Designing a minibinder against a bacterial HicB-like antitoxin

The binder covered a surface made of strands, neighbouring loops and one face of a helix, where nonpolar side chains lay among mostly acidic ones. The target was a bacterial protein containing a HicB-like antitoxin domain, and the binder was a 93-residue miniprotein. Every structure and binding effect here was a computational prediction, and none was measured.

Target sequence: MKFKAVIRKGEDFGYVAEVPSLPGCVSQGDSIRKAIANIKEAIGLYIEDMKPEEIKKAADSKTELYEIAV

Starting binder: MARVLSVDVKRDEDSGAITLTHRIRLRDVRTGEDFDAEFVARYSPARGRWAIIKVWLVEDGELLEEFDVARISRRDYEEVRRIIRDTIERALQ

Computed backbone of the complex, before any changes:
């Protein structure tokens, strides 16, 4: 089971990871590798109290990123 | 400095998991203004681990979905984690 995560550089320090299909789910790490490890752990604990159909819907998310020229 | 405004602790009787909700006043690193955030953490006895699972911006007592964790300094973020860890340790005594 896989979830899409967005990772970006933090303003003050480190990296921020978030999961768009899990509202509020964010983590921070001092490196990209640590941010990935932390968001993985957060996802695992986040979904422990979700219903199975909700977990599947969040994992099956059709979220995509587009570049928009202005 | 992180300032705890409220703490809620809920235990799942079947699993023994603990869900902790802290509302904490923090300083925005960009503006220097205070803001309130809600940190939801979960401790899983089966995993022997805990993590912050949700973070929300709080305005006028209401939760907002979007929170930019980059607004928090490293020192304040580490203090938030220490505060949550201390709450977990007290709940497990």
């Amino acid at each position: 089971m896989k979830f899409k995560a967005v990772i970006r550089k933090g303003e003050d320090f480190g990296y921020v990871a978030e999961v768009p299909s899990l509202p509020g789910c964010v983590s921070q790490g001092d490196s990209i590798r640590k941010a990935i490890a932390n968001i993985k752990e957060a996802i695992g604990l986040y979904i422990e109290d979700m219903k199975p159909e909700e977990i599947k819907k969040a994992a099956d998310s059709k979220t995509e990123l587009y570049e928009i020229a202005v | 400095m992180a300032r705890v405004l409220s703490v809620d602790v809920k235990r799942d009787e079947d699993s023994g998991a603990i869900t902790l909700t802290h509302r904490i006043r923090l300083r925005d690193v960009r503006t220097g203004e205070d803001f309130d955030a809600e940190f939801v953490a979960r401790y899983s006895p089966a995993r022997g681990r805990w993590a912050i699972i949700k973070v929300w911006l709080v305005e006028d007592g209401e939760l907002l979905e979007e929170f930019d964790v980059a607004r928090i300094s490293r020192r304040d973020y580490e203090e938030v984690r220490r505060i949550i860890r201390d709450t977990i340790e007290r709940a497990l005594q």

Substitutions always refer to the binder, and each step was compared with the best design so far.

1. Tyr77→Lys appeared to compromise predicted binding. The binder's helical tyrosine had rested against target Gln28; lysine kept that contact and added a hydrogen bond. The broad ring was probably worth more than a hydrogen bond from a flexible chain.

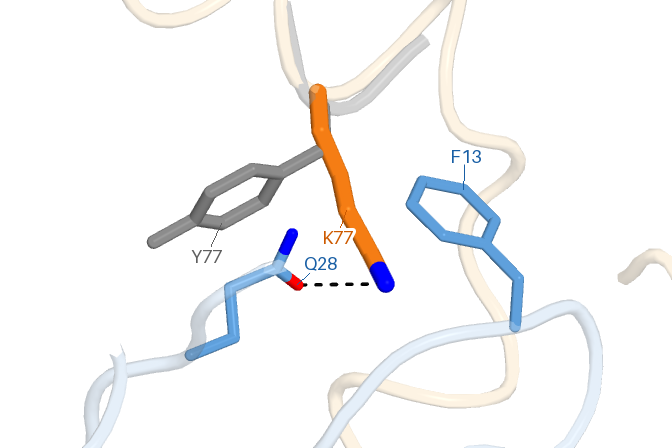
Tyr77→Lys beside target Phe13 and Gln28, with the old side chain gray, the new one orange and target residues blue. Throughout, dashed lines are the polar contacts of just the one model drawn; the text follows the consensus of the predictions, so the two can differ.

2. The Lys54→Arg/Ile83→Ala variant performed worse in the model. On the binder's fourth strand, Lys54 had touched target Gly24 and Tyr46, whereas arginine hydrogen-bonded to Tyr46 and left Gly24. Position 83 made no lasting target contact, but shrinking it may have loosened the binder's helix, so either substitution could have been responsible.

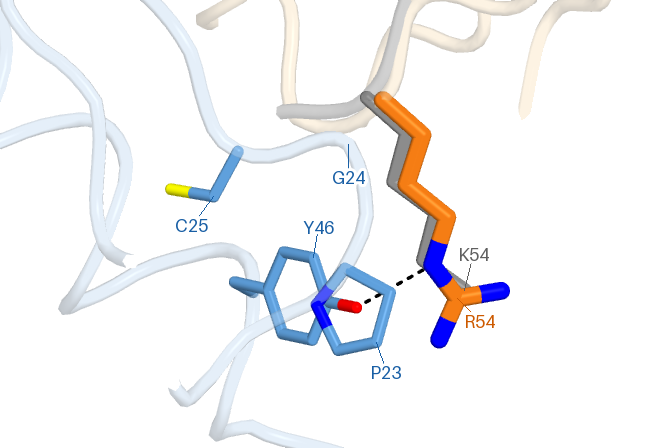
Lys54→Arg with target Pro23, Gly24, Cys25 and Tyr46.

3. After Val7→Leu/Asp12→Arg/Leu26→Gly/Trp56→Phe, the binder showed a predicted gain in affinity, and all four were carried forward. Phenylalanine covered target Pro23 and Gly24 as tryptophan had. Arg12 only grazed target Asp49, though swapping an acid for a base may have suited this acidic surface. Positions 7 and 26 stayed off the interface, and no single substitution could be credited.

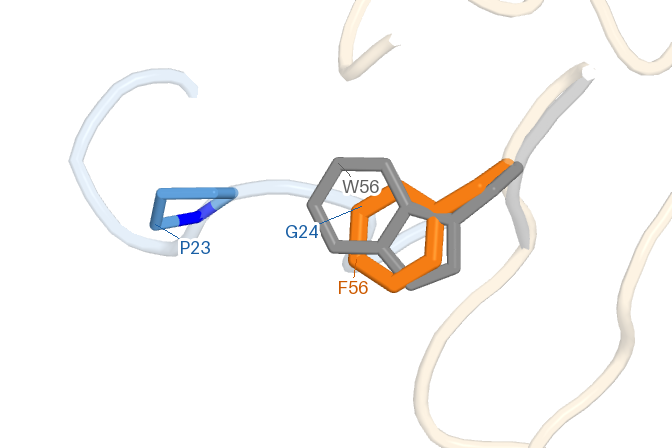
Trp56→Phe with target Pro23 and Gly24.

4. Val29→Ala/Ser44→Arg/Glu65→Tyr/Ile72→Val likely lost on binding, by a large computed margin. Arg44 replaced serine's hydrogen bond to target Glu48 with a salt bridge, but binder Arg42 lost its own bridge to that residue, suggesting competition. Ala29 gave up valine's contact with target Asp12, and Val72 withdrew from a marginal contact. Tyr65 still touched target Pro23, while binder Phe56 no longer did.

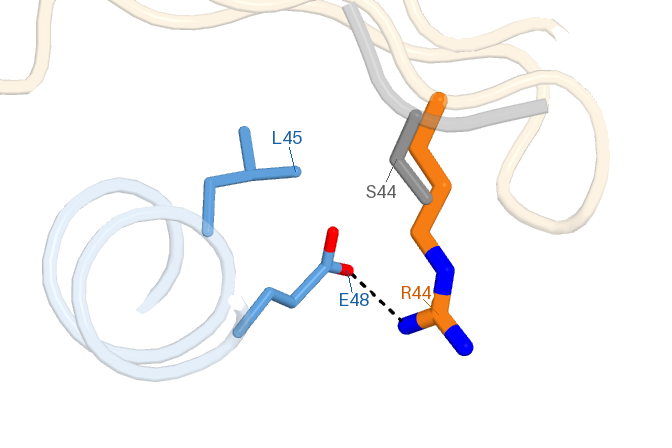
Ser44→Arg with target Leu45 and Glu48.

5. Val69→Leu appeared to boost predicted binding and was kept. This binder loop residue already sat on target Val16 and Val26, and leucine reached Ser27 as well. A slightly longer aliphatic chain probably filled the nonpolar patch better.

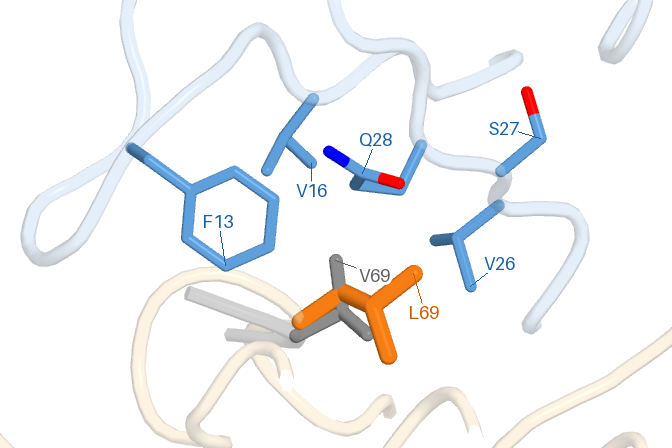
Val69→Leu with target Phe13, Val16, Val26, Ser27 and Gln28.

6. The Glu66→Leu variant was predicted to perform worse. On the binder's fifth strand, glutamate lay near the like charge of target Glu18, but it also packed against target Pro23 and Gly24 and hydrogen-bonded to the Gly24 backbone. Leucine merely brushed Glu18. Those lost interactions apparently outweighed any relief from repulsion.

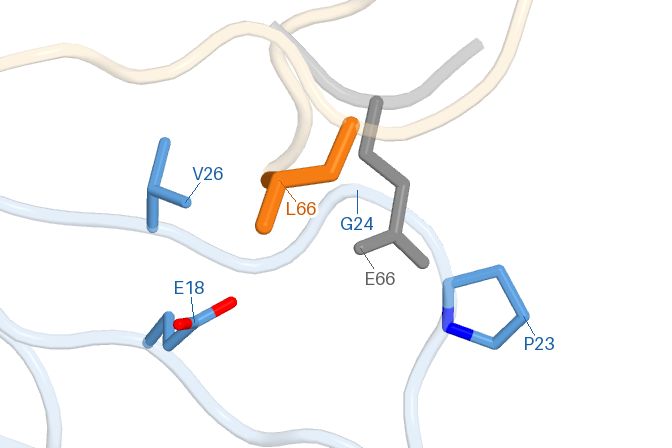
Glu66→Leu with target Glu18, Pro23, Gly24 and Val26.

7. After Trp50→Tyr/Ala70→Thr, modelled affinity rose, and both were retained. Position 50 stayed at the fringe of target Glu41 and Leu45. In the binder loop, threonine turned alanine's glancing contacts into packing against target Arg8, Gly10 and Val16, with a backbone hydrogen bond to Glu11. That made Thr70 the likelier contributor, though it was not tested alone.

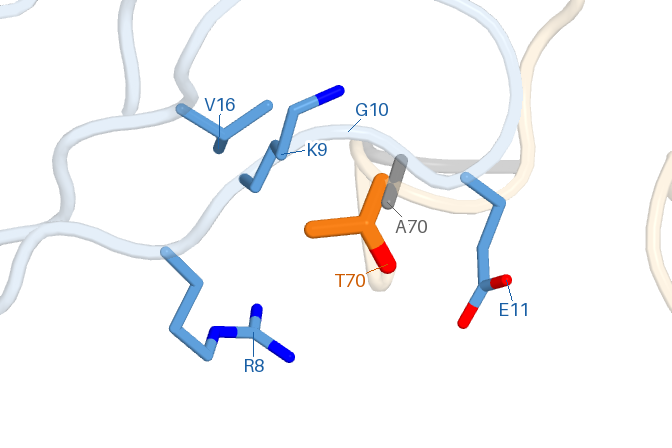
Ala70→Thr with target Arg8, Lys9, Gly10, Glu11 and Val16.

8. Arg47→His/Tyr77→Pro likely lost on binding, and the predicted drop was large. Arginine had reached from a loop to target Gly44 and Leu45, and tyrosine had covered target Phe13 and Gln28. The variant could not be placed reliably on the target, leaving no new contacts to interpret. Proline lacks a backbone NH and may have distorted the binder's helix.

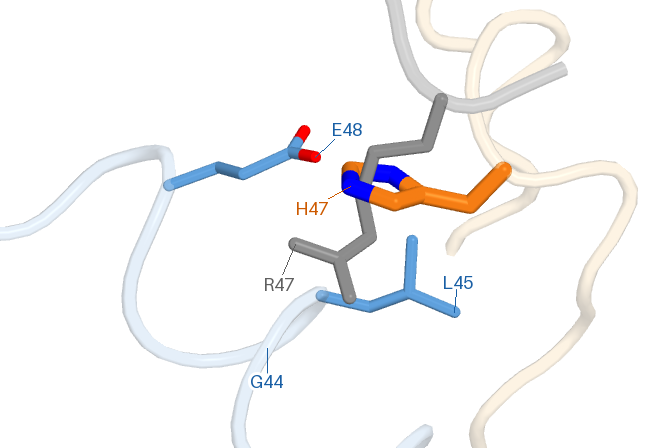
Arg47→His with target Gly44, Leu45 and Glu48.

9. Arg47→His alone appeared neutral for predicted binding and was not adopted. Histidine left target Gly44, stayed on Leu45 and hydrogen-bonded to Glu48, apparently an even trade. This pointed to Pro77 as the main problem in step 8.

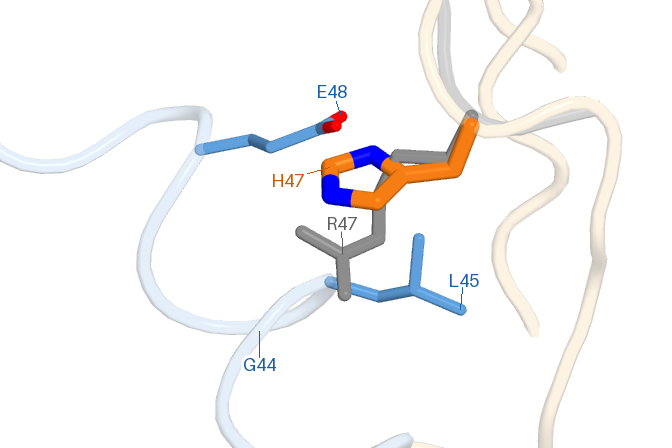
Arg47→His as a single substitution, with target Gly44, Leu45 and Glu48.

10. The Ile53→Val/Phe56→Tyr variant performed far worse in the model. Isoleucine had spanned Ala42, Leu45 and Tyr46 on the target helix, and the shorter valine no longer reached Ala42. Tyr56 hydrogen-bonded to the target Pro23 backbone in place of packing against that residue. Both substitutions reduced nonpolar contact from the fourth strand, a plausible shared cause.

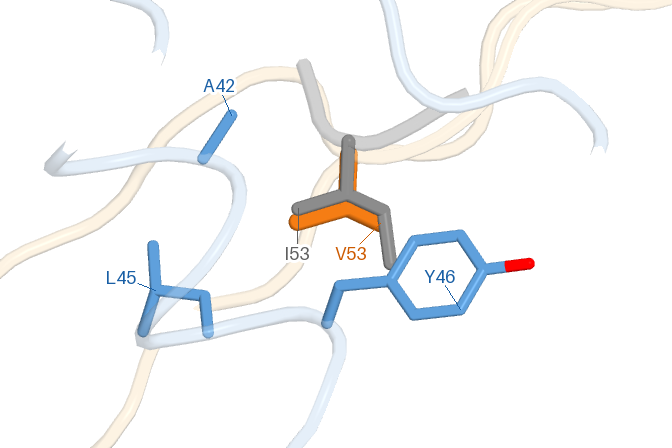
Ile53→Val with target Ala42, Leu45 and Tyr46.

11. After Arg74→Glu, the binder showed a predicted loss in affinity. This helix position kept its backbone hydrogen bond with target Asp12 and its contact with Phe13, but now put a negative charge beside Asp12. Repulsion probably disturbed the area, since binder Thr70 also lost its hold on target Arg8 and Glu11.

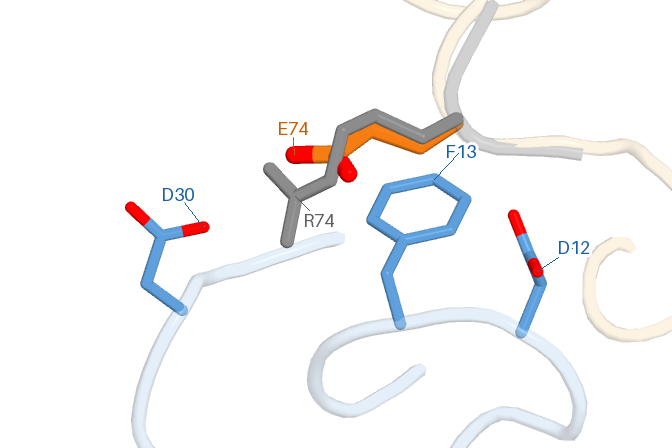
Arg74→Glu with target Asp12, Phe13 and Asp30.

12. Phe56→Ile likely lost on binding, according to the model. Isoleucine made no lasting target contact where phenylalanine had covered Pro23 and Gly24, and binder Glu66 lost its hydrogen bond to target Gly24. Hydrophobicity alone seemed insufficient: a flat ring presumably lay over this proline-glycine loop better than a branched chain.

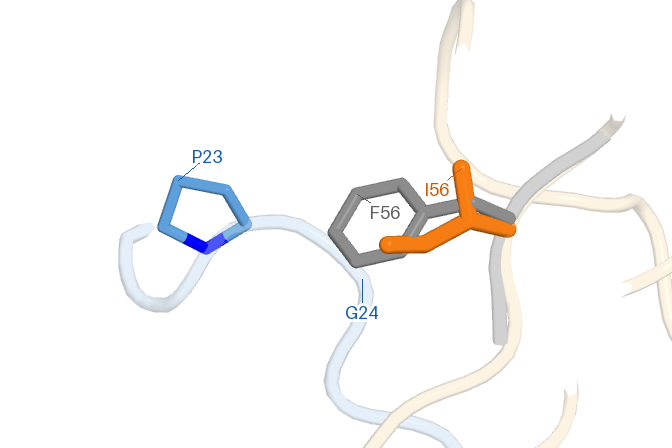
Phe56→Ile with target Pro23 and Gly24.

13. Leu69→Phe/Ile72→Ala appeared to compromise predicted binding severely. Phenylalanine still touched target Val16 and Val26, and position 72 remained marginal, so those contacts explained little. Binder Lys54 slipped off target Gly24, and binder Glu66 off Pro23. The bulkier ring or the loss of isoleucine's support may have shifted the loop.

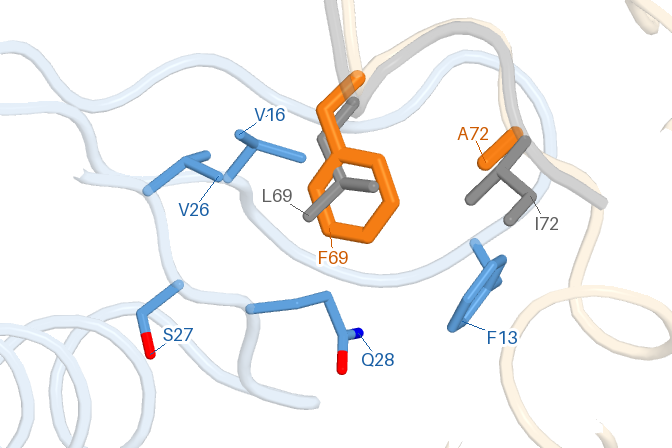
Leu69→Phe/Ile72→Ala with target Phe13, Val16, Val26, Ser27 and Gln28.

14. The Arg30→Asp/Ala51→Ser/Glu66→Phe/Thr70→Ala variant was computed to perform far worse. Asp30 replaced a salt bridge to target Glu11 with a like-charge approach. Phe66 lost glutamate's contacts with target Pro23 and Gly24, and Ala70 lost threonine's packing and the backbone bond to Glu11. Ser51 remained peripheral. With so much removed together, the cost could not be apportioned.

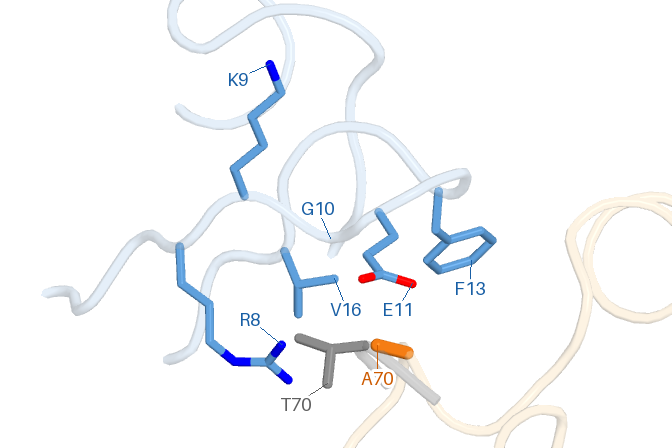
Thr70→Ala with target Arg8, Lys9, Gly10, Glu11, Phe13 and Val16.

15. After Val55→Glu/Leu69→Glu, predicted affinity fell sharply. Glu55 preserved the backbone pairing with target Gly24 and the contact with Val26, and added a hydrogen bond to Gln28. Glu69, however, left target Val16 and Val26 altogether. Burying carboxylates against valines is costly, which probably counted against this pair.

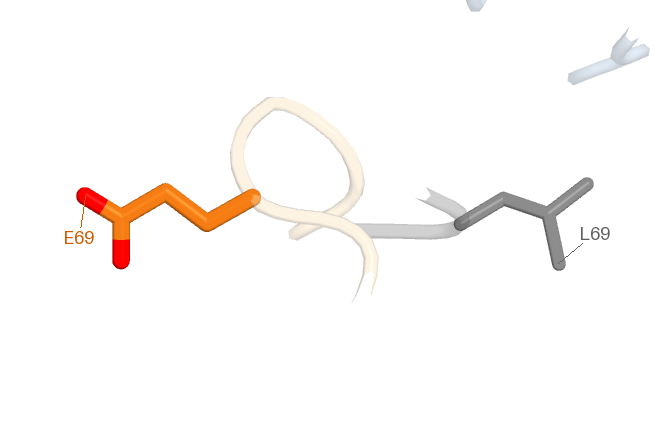
Leu69→Glu, with the old binder laid onto the new pose and no target residue near enough to draw.

16. Tyr50→His likely tied on predicted binding, so tyrosine stayed. Both rings only skimmed target Glu41 and Leu45, consistent with a position that contributed little directly.

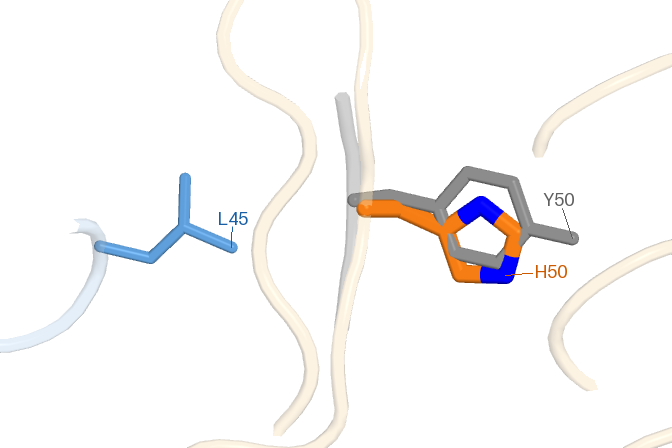
Tyr50→His with target Leu45.

17. Arg47→His/Ile53→Asn appeared to compromise binding in the model. Histidine again hydrogen-bonded to target Glu48, while asparagine kept only Ala42 and lost Leu45 and Tyr46. Since His47 alone had been neutral, the polar replacement of Ile53 was the probable cause.

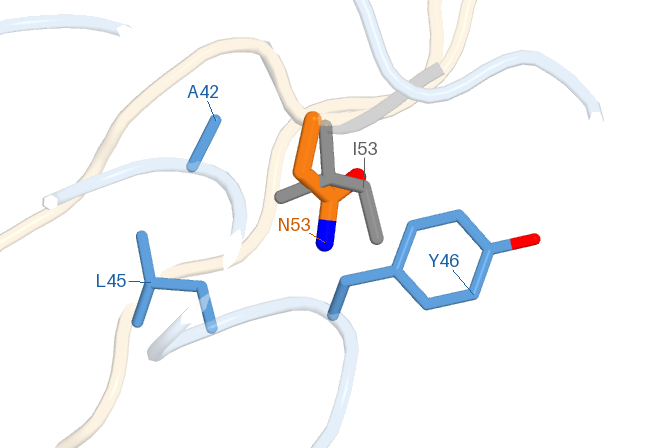
Ile53→Asn with target Ala42, Leu45 and Tyr46.

18. The Arg42→Tyr variant performed on par with the best design so far in the prediction and was not kept. From the binder's third strand, arginine had formed salt bridges with target Glu48 and Asp49 and a hydrogen bond to the Leu45 backbone. Tyrosine packed against Leu45 and Glu48 and hydrogen-bonded to Glu48, which apparently compensated for the missing charge.

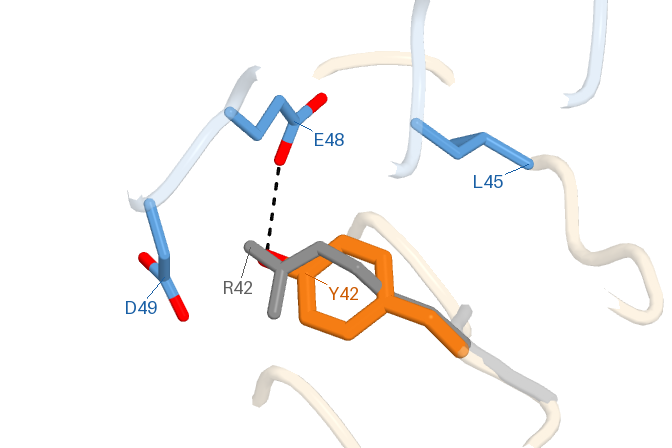
Arg42→Tyr with target Leu45, Glu48 and Asp49.

19. After Arg30→His/Arg42→Lys/Asp68→Tyr/Arg74→Lys, the binder showed a large predicted loss in affinity. Both lysines reproduced the contacts of the arginines they replaced. His30 lost the salt bridge to target Glu11, and Tyr68 traded the bridge to target Arg8 for packing, while binder Thr70 came away from Arg8. The missing charge pairs were the likeliest explanation, although neither was isolated.

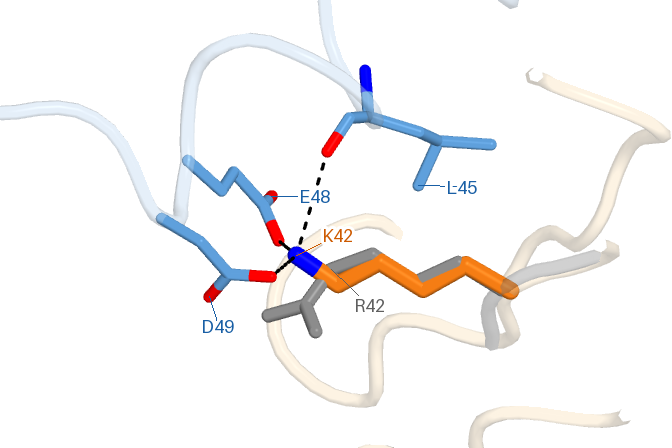
Arg42→Lys with target Leu45, Glu48 and Asp49.

The best design overall came from step 7 and carried Val7→Leu/Asp12→Arg/Leu26→Gly/Trp50→Tyr/Trp56→Phe/Val69→Leu/Ala70→Thr. It was predicted to bind far better than the starting binder, with a confidently modelled interface.

Final binder: MARVLSLDVKRREDSGAITLTHRIRGRDVRTGEDFDAEFVARYSPARGRYAIIKVFLVEDGELLEEFDLTRISRRDYEEVRRIIRDTIERALQ

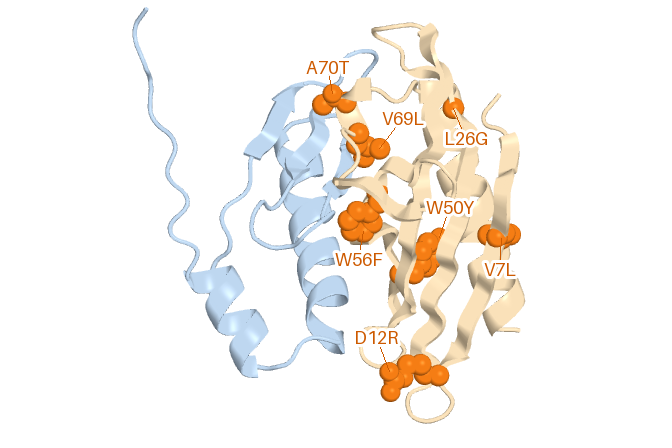
The final complex, with the target pale blue, the binder pale orange and side chains that differ from the start as orange spheres.

The predictions favored a closely fitted nonpolar centre. Binder Ile53 lay on target Ala42, Leu45 and Tyr46, binder Val55 paired its backbone with target Gly24, and an aromatic ring at 56, phenylalanine in the best design, covered target Pro23 and Gly24. Leucine at 69 suited target Val16 and Val26, and tyrosine at 77 suited target Phe13 and Gln28.

Around that centre, they favored binder Glu66 for its hydrogen bond to target Gly24, and arginine over an acid at 74 beside target Asp12. With less certainty, since these were changed only in combinations, they favored binder Lys54 on target Gly24 and Tyr46, Thr70 against the target's Arg8 to Glu11 stretch, Arg30 opposite target Glu11 and Asp68 opposite target Arg8. Binder positions 42, 47 and 50 each tolerated an alternative without gain.

The predictions argued against shorter or polar residues at 53, isoleucine at 56, a hydrophobe at 66, phenylalanine or an acid at 69, proline in the helix, and acids facing target Glu11 or Asp12. Designs that gained a hydrogen bond while giving up nonpolar packing in the centre generally fared worse.